# Nanobody design against a TetR/AcrR family regulator

The target was a TetR/AcrR family transcriptional regulator from Actinomycetota.

Target sequence: MPQWTKRPVEDLTPRQRAAYEQRVEAIAVAAEQLMRERGAGVTMADVAQAAGIGMSSVYRTFASKDELLAELARRRVGRWAEIWREAQQREDPRAALVDAIWAFVGMDRGEQELADAVRAWVLANRDDFLEVARLGETVVERARDAGLRSDVNHDDVIRASELMAALHRSGAPDAWRRVLTIYVDGLFTPGAEPLPNVE

Starting nanobody, numbered sequentially along the chain: QVKLQESGGGLVQPGGSLRLSCASSVPISLFNYMGWYRQAPGKQRELVAGIRRDGTTEYADSVKGRFTISRDDAKNTVFLQMNSLTTEDTAVYYCNAEYHFKGLPLEYWGQGTQVTVSS

Computed backbone of the complex, before any changes:
């Protein structure tokens, strides 16, 4: 089970809580940026330096790198939920899916340590994660009425975003747009062979 | 919290029939797989029948031809029709659902419903 803090947040005054939340945000933003740049090997000391925060303050906020990674995972999953909620507001179901893929591409850089932390978070928080999945299926269900393949679900959309993020980082900007277009067309291809079930 | 609620269990004579229902608090279209397991006293829990989102079904050999699993997405419910019951079918029957995230199966279980087949 991921650890949230060394001490209960409910024991803080409103002023102390605001300062704590600002510190969490600063540390998390710095850590995410470093992980995007390096992939692996980011230390708590690196994060402290990048955030402009002393080591003791970082450790008061997150007792270990694992606790920091759990917070980053929570933030990543929370952003998935926000992306799906935003997509639900688009009137055009196909455009909603394309916008969601775009948002996921902008967020996910294939950081392995964060990916592992997200998997651990999902295992530990399966009910919360199923609600995020439910938001995504709402968007996908609307798209099925507009020609989306009946065997595509929200997880397929998230996986596609990971592939597009990798292509975006590695290639010329125009190539990934071509690939995204082909992929989206494939999602809406009628009469195709059923997709393999995922074990 | 995700809830799977079984109903339809009870006491029945050999040769009789029962229909079990599993109502889900979330759309069942979300799950990759739903199924029924059973556990008799002193035995390990075993698969009885399963149904995938695309309607593909599977059955334990001991129940083929007698049991039918089905789903009604509009009612968020999975059913198990049990015919030609024998005393060997006496068990607690559990509803199970799996949601798969990037190859990681997240499992959900109901509380179980008792089926007793006796004369």
């Amino acid at each position: 089970m991921p650890q949230w803090t060394k001490r209960p947040v409910e024991d803080l005054t409103p002023r102390q809580r605001a300062a704590y939340e600002q510190r969490v945000e600063a540390i998390a933003v710095a850590a995410e940026q470093l992980m995007r740049e390096r992939g692996a090997g980011v230390t708590m000391a690196d994060v402290a330096q990048a955030a402009g925060i002393g080591m003791s303050s970082v450790y008061r906020t997150f007792a270990s790198k694992d606790e920091l990674l759990a917070e980053l995972a929570r933030r990543r999953v929370g952003r998935w939920a926000e992306i799906w909620r935003e997509a639900q507001q688009r009137e055009d179901p196909r455009a909603a899916l394309v916008d969601a893929i775009w948002a996921f591409v902008g967020m996910d850089r294939g950081e392995q340590e964060l990916a592992d932390a997200v998997r651990a978070w999902v295992l530990a928080n399966r009910d919360d994660f199923l609600e995020v999945a439910r938001l995504g299926e709402t968007v996908v269900e609307r798209a099925r009425d507009a020609g989306l393949r009946s065997d595509v679900n929200h997880d397929d959309v998230i996986r596609a975003s990971e592939l597009m993020a990798a292509l975006h980082r590695s290639g010329a900007p125009d190539a990934w747009r071509r690939v995204l277009t082909i992929y989206v067309d494939g999602l809406f291809t009628p009469g195709a062979e059923p997709l393999p079930n995922v074990e | 919290q995700v809830k799977l609620q079984e109903s339809g269990g009870g006491l029945v004579q050999p040769g009789g029939s029962l229909r079990l229902s599993c109502a889900s608090s979330v759309p069942i279209s979300l799950f990759n797989y739903m199924g029924w397991y059973r556990q008799a006293p002193g035995k390990q829990r075993e698969l009885v029948a399963g149904i995938r989102r695309d309607g593909t079904t599977e059955y334990a050999d001991s129940v083929k031809g007698r049991f039918t699993i089905s789903r009604d997405d509009a009612k968020n419910t999975v059913f198990l029709q049990m015919n030609s019951l024998t005393t060997e079918d006496t068990a607690v029957y559990y509803c199970n659902a799996e949601y798969h995230f990037k190859g990681l199966p997240l499992e959900y279980w109901g509380q179980g419903t008792q089926v007793t087949v006796s004369s």

All structures and binding outcomes here came from prediction, and none was measured.

## CDR3 and its neighbors on the target helices

Round 1. Our calculations indicated that L104P+L106R strongly disfavored complex formation. In the starting design, the first baseline, CDR3 residue L104 lay against target L123, and L106 against target V122 and R126. The variant could not be placed reliably on the target. Proline may have distorted the loop, and arginine may have been repelled by target R126, but the two effects were not separated.

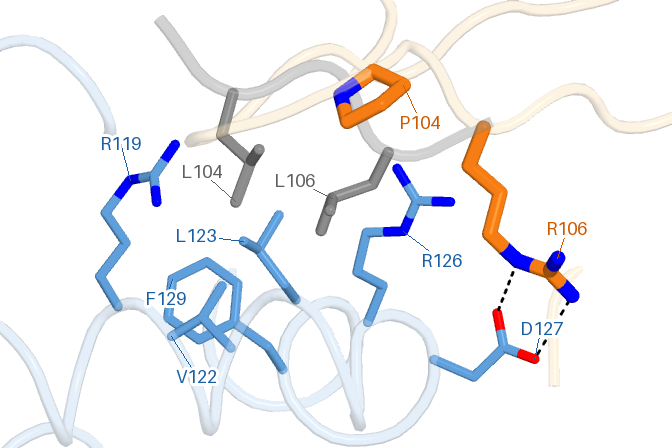
L104P+L106R near target V122, L123 and R126, with old side chains in gray, new ones in orange and target residues in blue. Here and below, any dashes link polar atoms that lie close in one sampled model; only those that persist from model to model count as bonds in the text.

Round 2. G103S made predicted binding essentially no different. This CDR3 glycine only grazed target R159, and serine found no lasting partner. The loop apparently tolerated a small side chain here, but the baseline kept glycine.

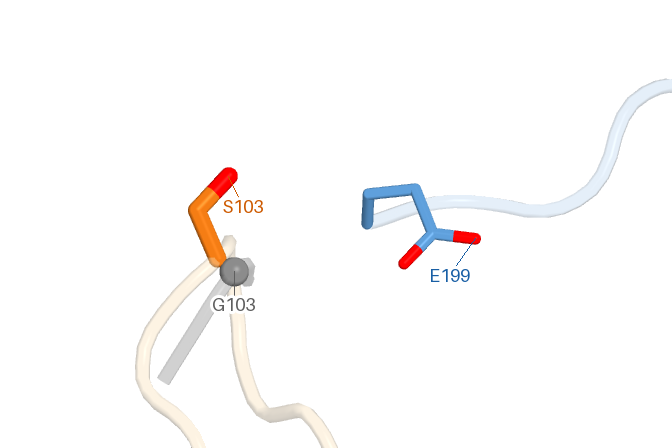
G103S, shown with target E199.

Round 3. The computed verdict on D54N+Y108H was detrimental. In CDR2, N54 formed a hydrogen bond to target N197, which aspartate had only brushed. In CDR3, Y108 had rested on target R126 and L130 and hydrogen-bonded to the R126 backbone, whereas the shorter histidine kept only L130.

Elsewhere, binder S29 gained a hydrogen bond to target E137 and binder L104 reached target R119, while binder L30 left target L130. Losing the tyrosine's hold on R126 plausibly outweighed the gains, and neither substitution was kept.

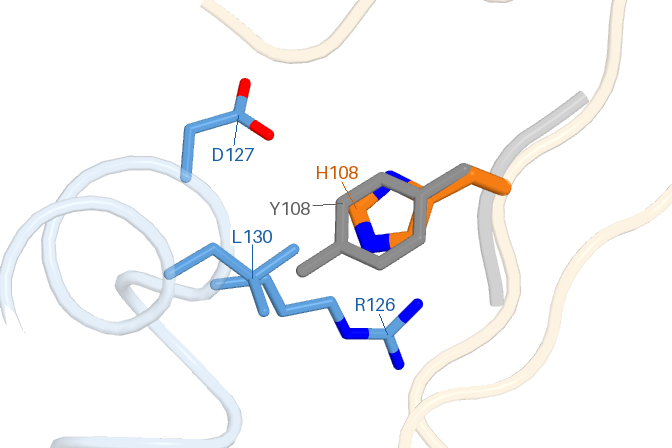
Y108H beside target R126, D127 and L130.

Round 4. Introducing N32H+F101W was predicted to raise binding. In CDR1, N32 had no regular partner, while histidine hydrogen-bonded to target D155. In CDR3, F101 had sat among target W80, V118, V122 and F129, a hydrophobic pocket suited to an aromatic ring. Tryptophan kept three of these contacts and touched target R119 in place of V118. This round alone could not apportion the gain, and both substitutions entered the baseline.

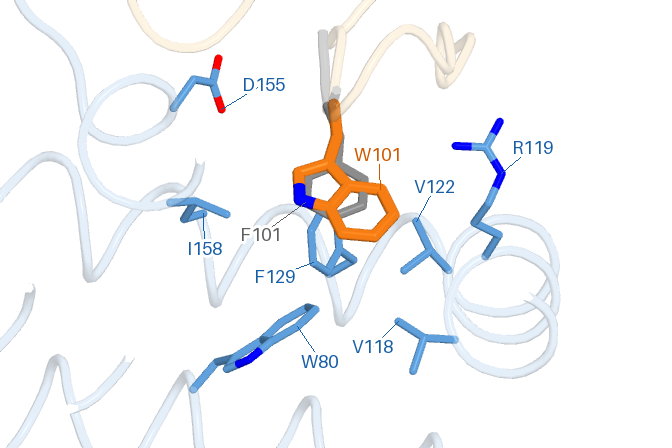
F101W among target W80, V118, R119, V122 and F129.

Round 5. Calculations indicated that Y99T+L106F+E107S, all in CDR3, heavily disfavored the complex. Y99 had packed against target F129, L130, A133 and H154, with hydrogen bonds to H154 and D155. Threonine barely reached L130. S107 lacked the backbone hydrogen bond that E107 made to target R126, while F106 retained the leucine's contacts and added target L130.

Binder L104 picked up target V122, but binder V2 lost target D127, and binder L30 and F31 both lost target L130. Removing the tyrosine ring seemed the likeliest cause, though it was not tested alone. The baseline stood.

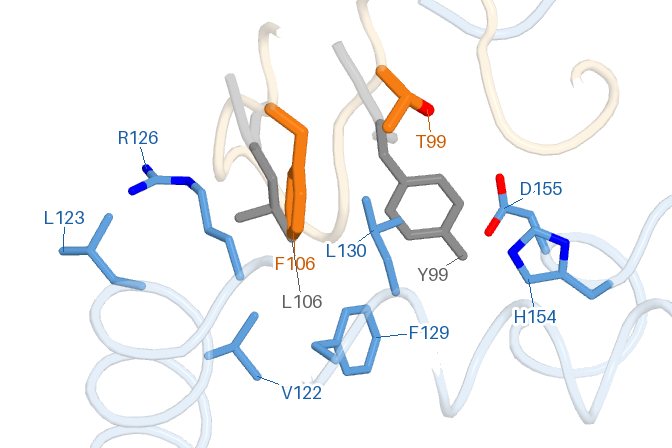
Y99T and L106F with target V122, R126, F129, L130 and H154.

Round 6. K102D left predicted binding about the same. The CDR3 lysine had formed a salt bridge with target E162. Aspartate paired with target R119 instead, but also put a negative charge near E162. Both residues made a backbone hydrogen bond to R119. With opposite target charges on either side, the position seemed to trade one partner for another, and lysine stayed in the baseline.

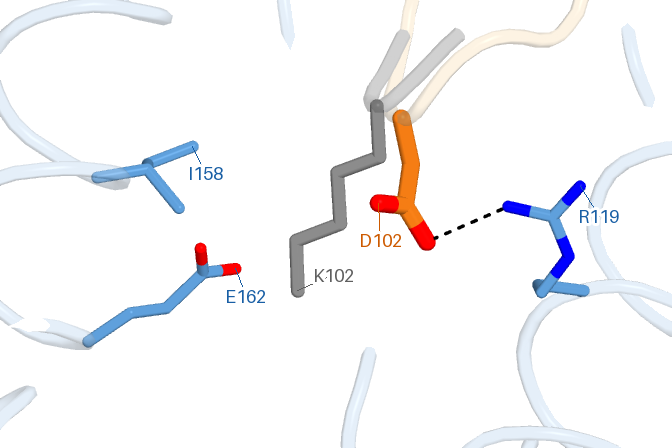
K102D with target R119, I158 and E162.

Round 7. The modelled effect of the reversion W101F was inconsequential. Phenylalanine gave up target R119 but still contacted target W80, V122 and F129, so either ring appeared adequate for the pocket. Because this variant retained binder H32, it suggested that N32H supplied much of the round 4 gain. The baseline kept W101.

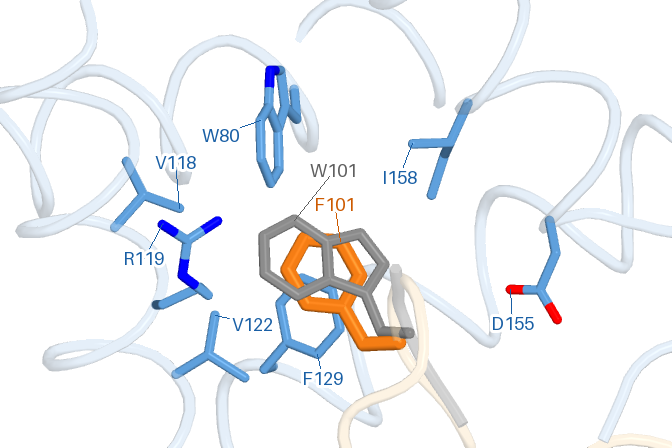
W101F among target W80, R119, V122 and F129.

## CDR2 and the surrounding loops

Round 8. Introducing F31Y+D54F+Y99A was expected to lower binding sharply. CDR1 residue F31 had packed against target L130, which tyrosine only skimmed. F54 exchanged the aspartate's hydrogen bond to target N197 for contact with target D151, and binder R53 came near the like-charged target R144.

Alanine at 99 lost the tyrosine's packing and both hydrogen bonds, leaving a faint touch on target L130. As in round 5, a small residue at 99 accompanied a large drop, which pointed to Y99 as an anchor without isolating it. Nothing was carried forward.

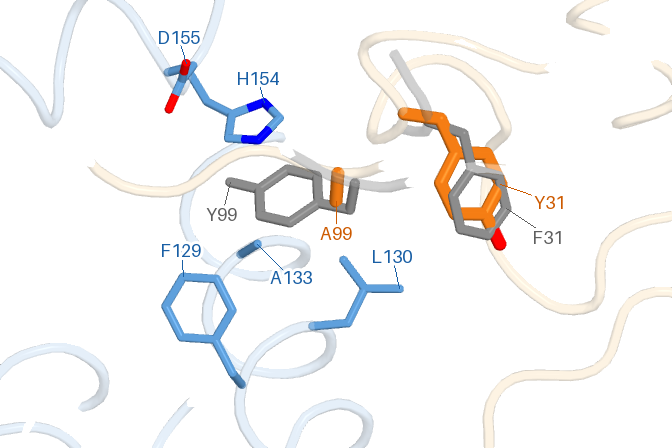
F31Y and Y99A with target F129, L130, A133, H154 and D155.

Round 9. Our calculations indicated that R53T+D54Y+L106Y strongly disfavored association. In the baseline, binder R53 had grazed target N153, D54 had hydrogen-bonded to target N197, and L106 had lain against target V122, R126 and F129. The variant gave no dependable binding pose, so its contacts could not explain the loss. A bulky tyrosine at 54 or 106 may have fitted poorly. The baseline was unchanged.

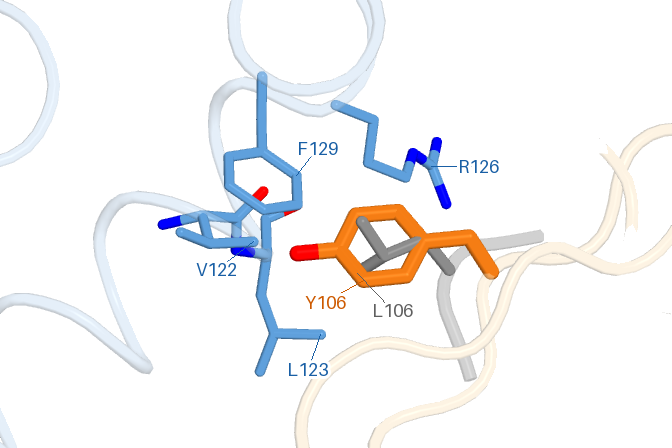
L106Y near target V122, L123, R126 and F129.

Round 10. R53K+T56R+K102D made predicted binding stronger. In CDR2, T56 had no consistent contact, while the longer, positive arginine formed a salt bridge with target E199. K53 lost the arginine's light touch on target N153, and binder D54 lost its hydrogen bond to target N197. D102 again paired with target R119 while sitting near E162.

Since K102D alone had been neutral, the gain probably involved the CDR2 substitutions, with the R56 salt bridge a plausible contributor. All three joined the baseline.

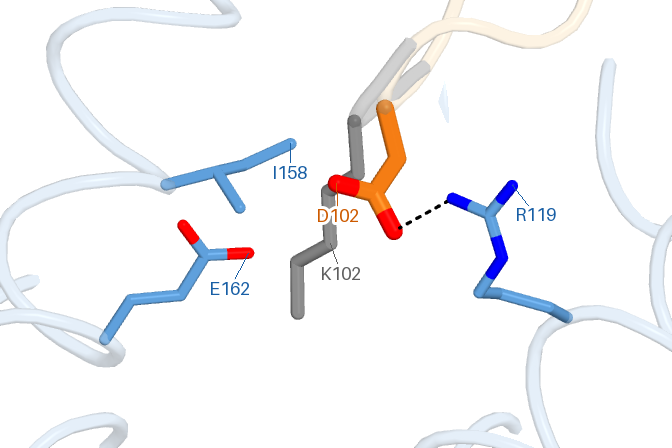
K102D with target R119, I158 and E162.

## The CDR1 edge and the CDR3 tip

Round 11. The computed verdict on S29K was inconsequential. Neither serine nor lysine at this CDR1 position held a steady contact with the target, so the added charge apparently had nothing to pair with. S29 remained.

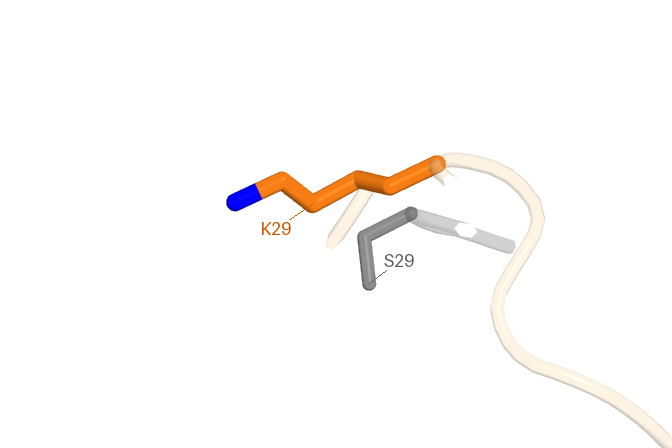
S29K, with no target residue close enough to be drawn.

Round 12. Introducing W101L was predicted to lower binding greatly. Tryptophan had contacted target W80, V118, R119, V122 and F129, whereas leucine reached only V122 and F129. Binder D102 also lost its backbone hydrogen bond to target R119, and binder L104 lost its packing on that residue.

Given that phenylalanine had been tolerated, the pocket seemed to need a broad aromatic ring that reached target W80, and hydrophobicity alone did not appear sufficient. W101 stayed.

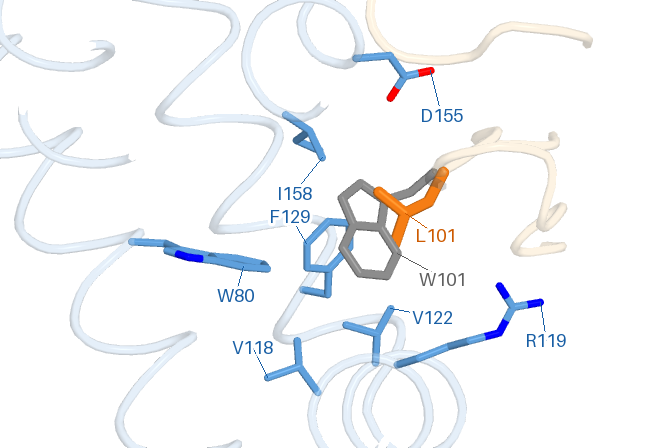
W101L among target W80, V118, R119, V122 and F129.

Round 13. Calculations indicated that R52K+L104E disfavored complex formation. In CDR2, K52 formed a salt bridge with target E199, which R52 had only brushed in this baseline. E104 replaced the leucine's packing on target R119 and L123 with a salt bridge to R119, and binder D102 gained a backbone hydrogen bond to target D155.

Exposed salt bridges compete with water, so the new pairs may not have repaid the lost nonpolar contact. Neither substitution was isolated or kept.

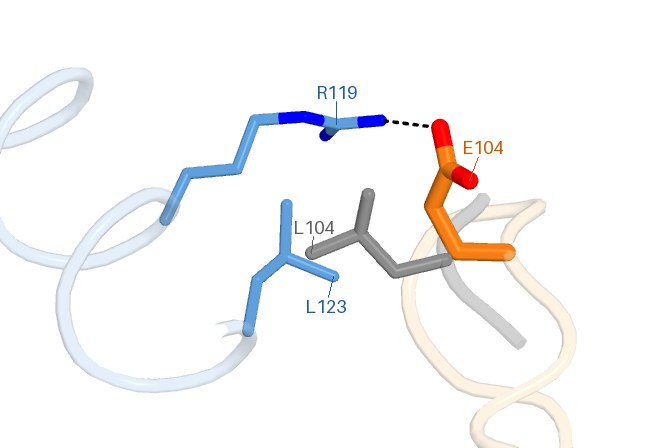
L104E beside target R119 and L123.

Round 14. P105K made modelled binding stronger and entered the baseline. Neither residue at this CDR3 position made a lasting target contact, but the neighboring binder L104 gained packing on target V122. The benefit was probably indirect: removing proline's backbone constraint may have let the loop settle against the helix. The contacts showed no role for the lysine's charge.

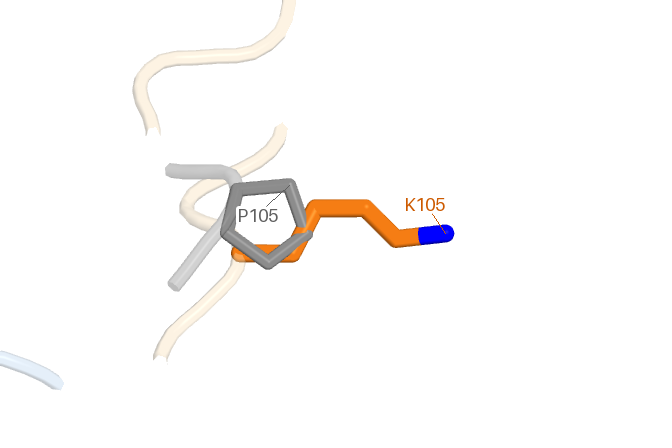
P105K, with no target residue near enough to be shown.

Round 15. The computed verdict on L106M was detrimental, and leucine was retained. L106 had packed against target V122, L123 and R126. Methionine kept V122 and R126 but exchanged L123 for F129. The branched leucine may have matched this surface better than the more flexible methionine, although the contacts differed only modestly.

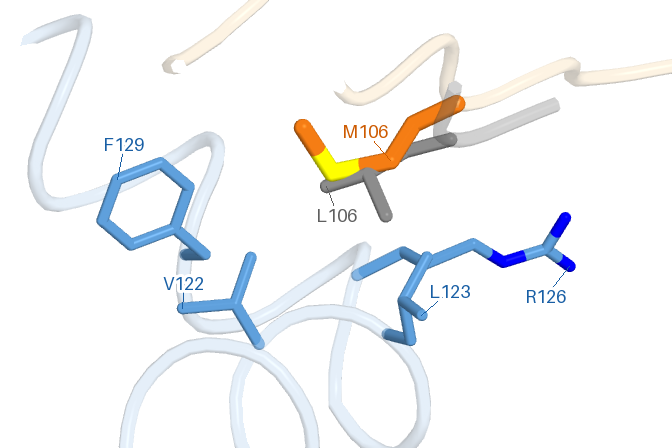
L106M with target V122, L123, R126 and F129.

## The resulting interface

The best design was the round 14 baseline, carrying N32H+R53K+T56R+F101W+K102D+P105K. It was predicted to bind far better than the starting nanobody, with a confidently modelled interface.

Final sequence: QVKLQESGGGLVQPGGSLRLSCASSVPISLFHYMGWYRQAPGKQRELVAGIRKDGRTEYADSVKGRFTISRDDAKNTVFLQMNSLTTEDTAVYYCNAEYHWDGLKLEYWGQGTQVTVSS

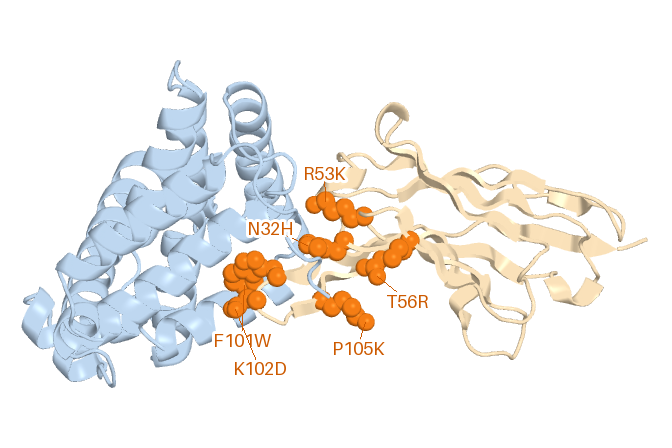
The whole final complex, with the target in pale blue, the binder in pale orange and side chains that differ from the start as orange spheres.

The predictions favored an interface carried mainly by CDR3. Binder position 101 needed an aromatic ring, tryptophan or phenylalanine, against target W80, V122 and F129. Tyrosine at 99 supplied both packing on target F129, L130 and A133 and a hydrogen bond to H154. Leucines at 104 and 106 covered target V122 and L123, while binder E107 and Y108 held target R126. Binder V2 and F31 added cover on target L130, and binder L30 rested on target R134 and E137.

Around this core, the predictions favored histidine at 32 facing target D155, and lysine over proline at 105. Arginine at 56 was part of a favorable set, but its salt bridge was not among the final contacts, where binder H100 hydrogen-bonded to target E199. Position 102 accepted either charge, and the substitutions tried at 29 and 103 mattered little.

The clearest substitutions to avoid were leucine at 101 and methionine at 106. Small residues at 99, proline or glutamate at 104, arginine or aromatics at 106, and histidine at 108 also looked unfavorable, though each was tested only in combination. Overall, the predictions favored preserving aromatic and leucine packing over exchanging it for more polar contacts.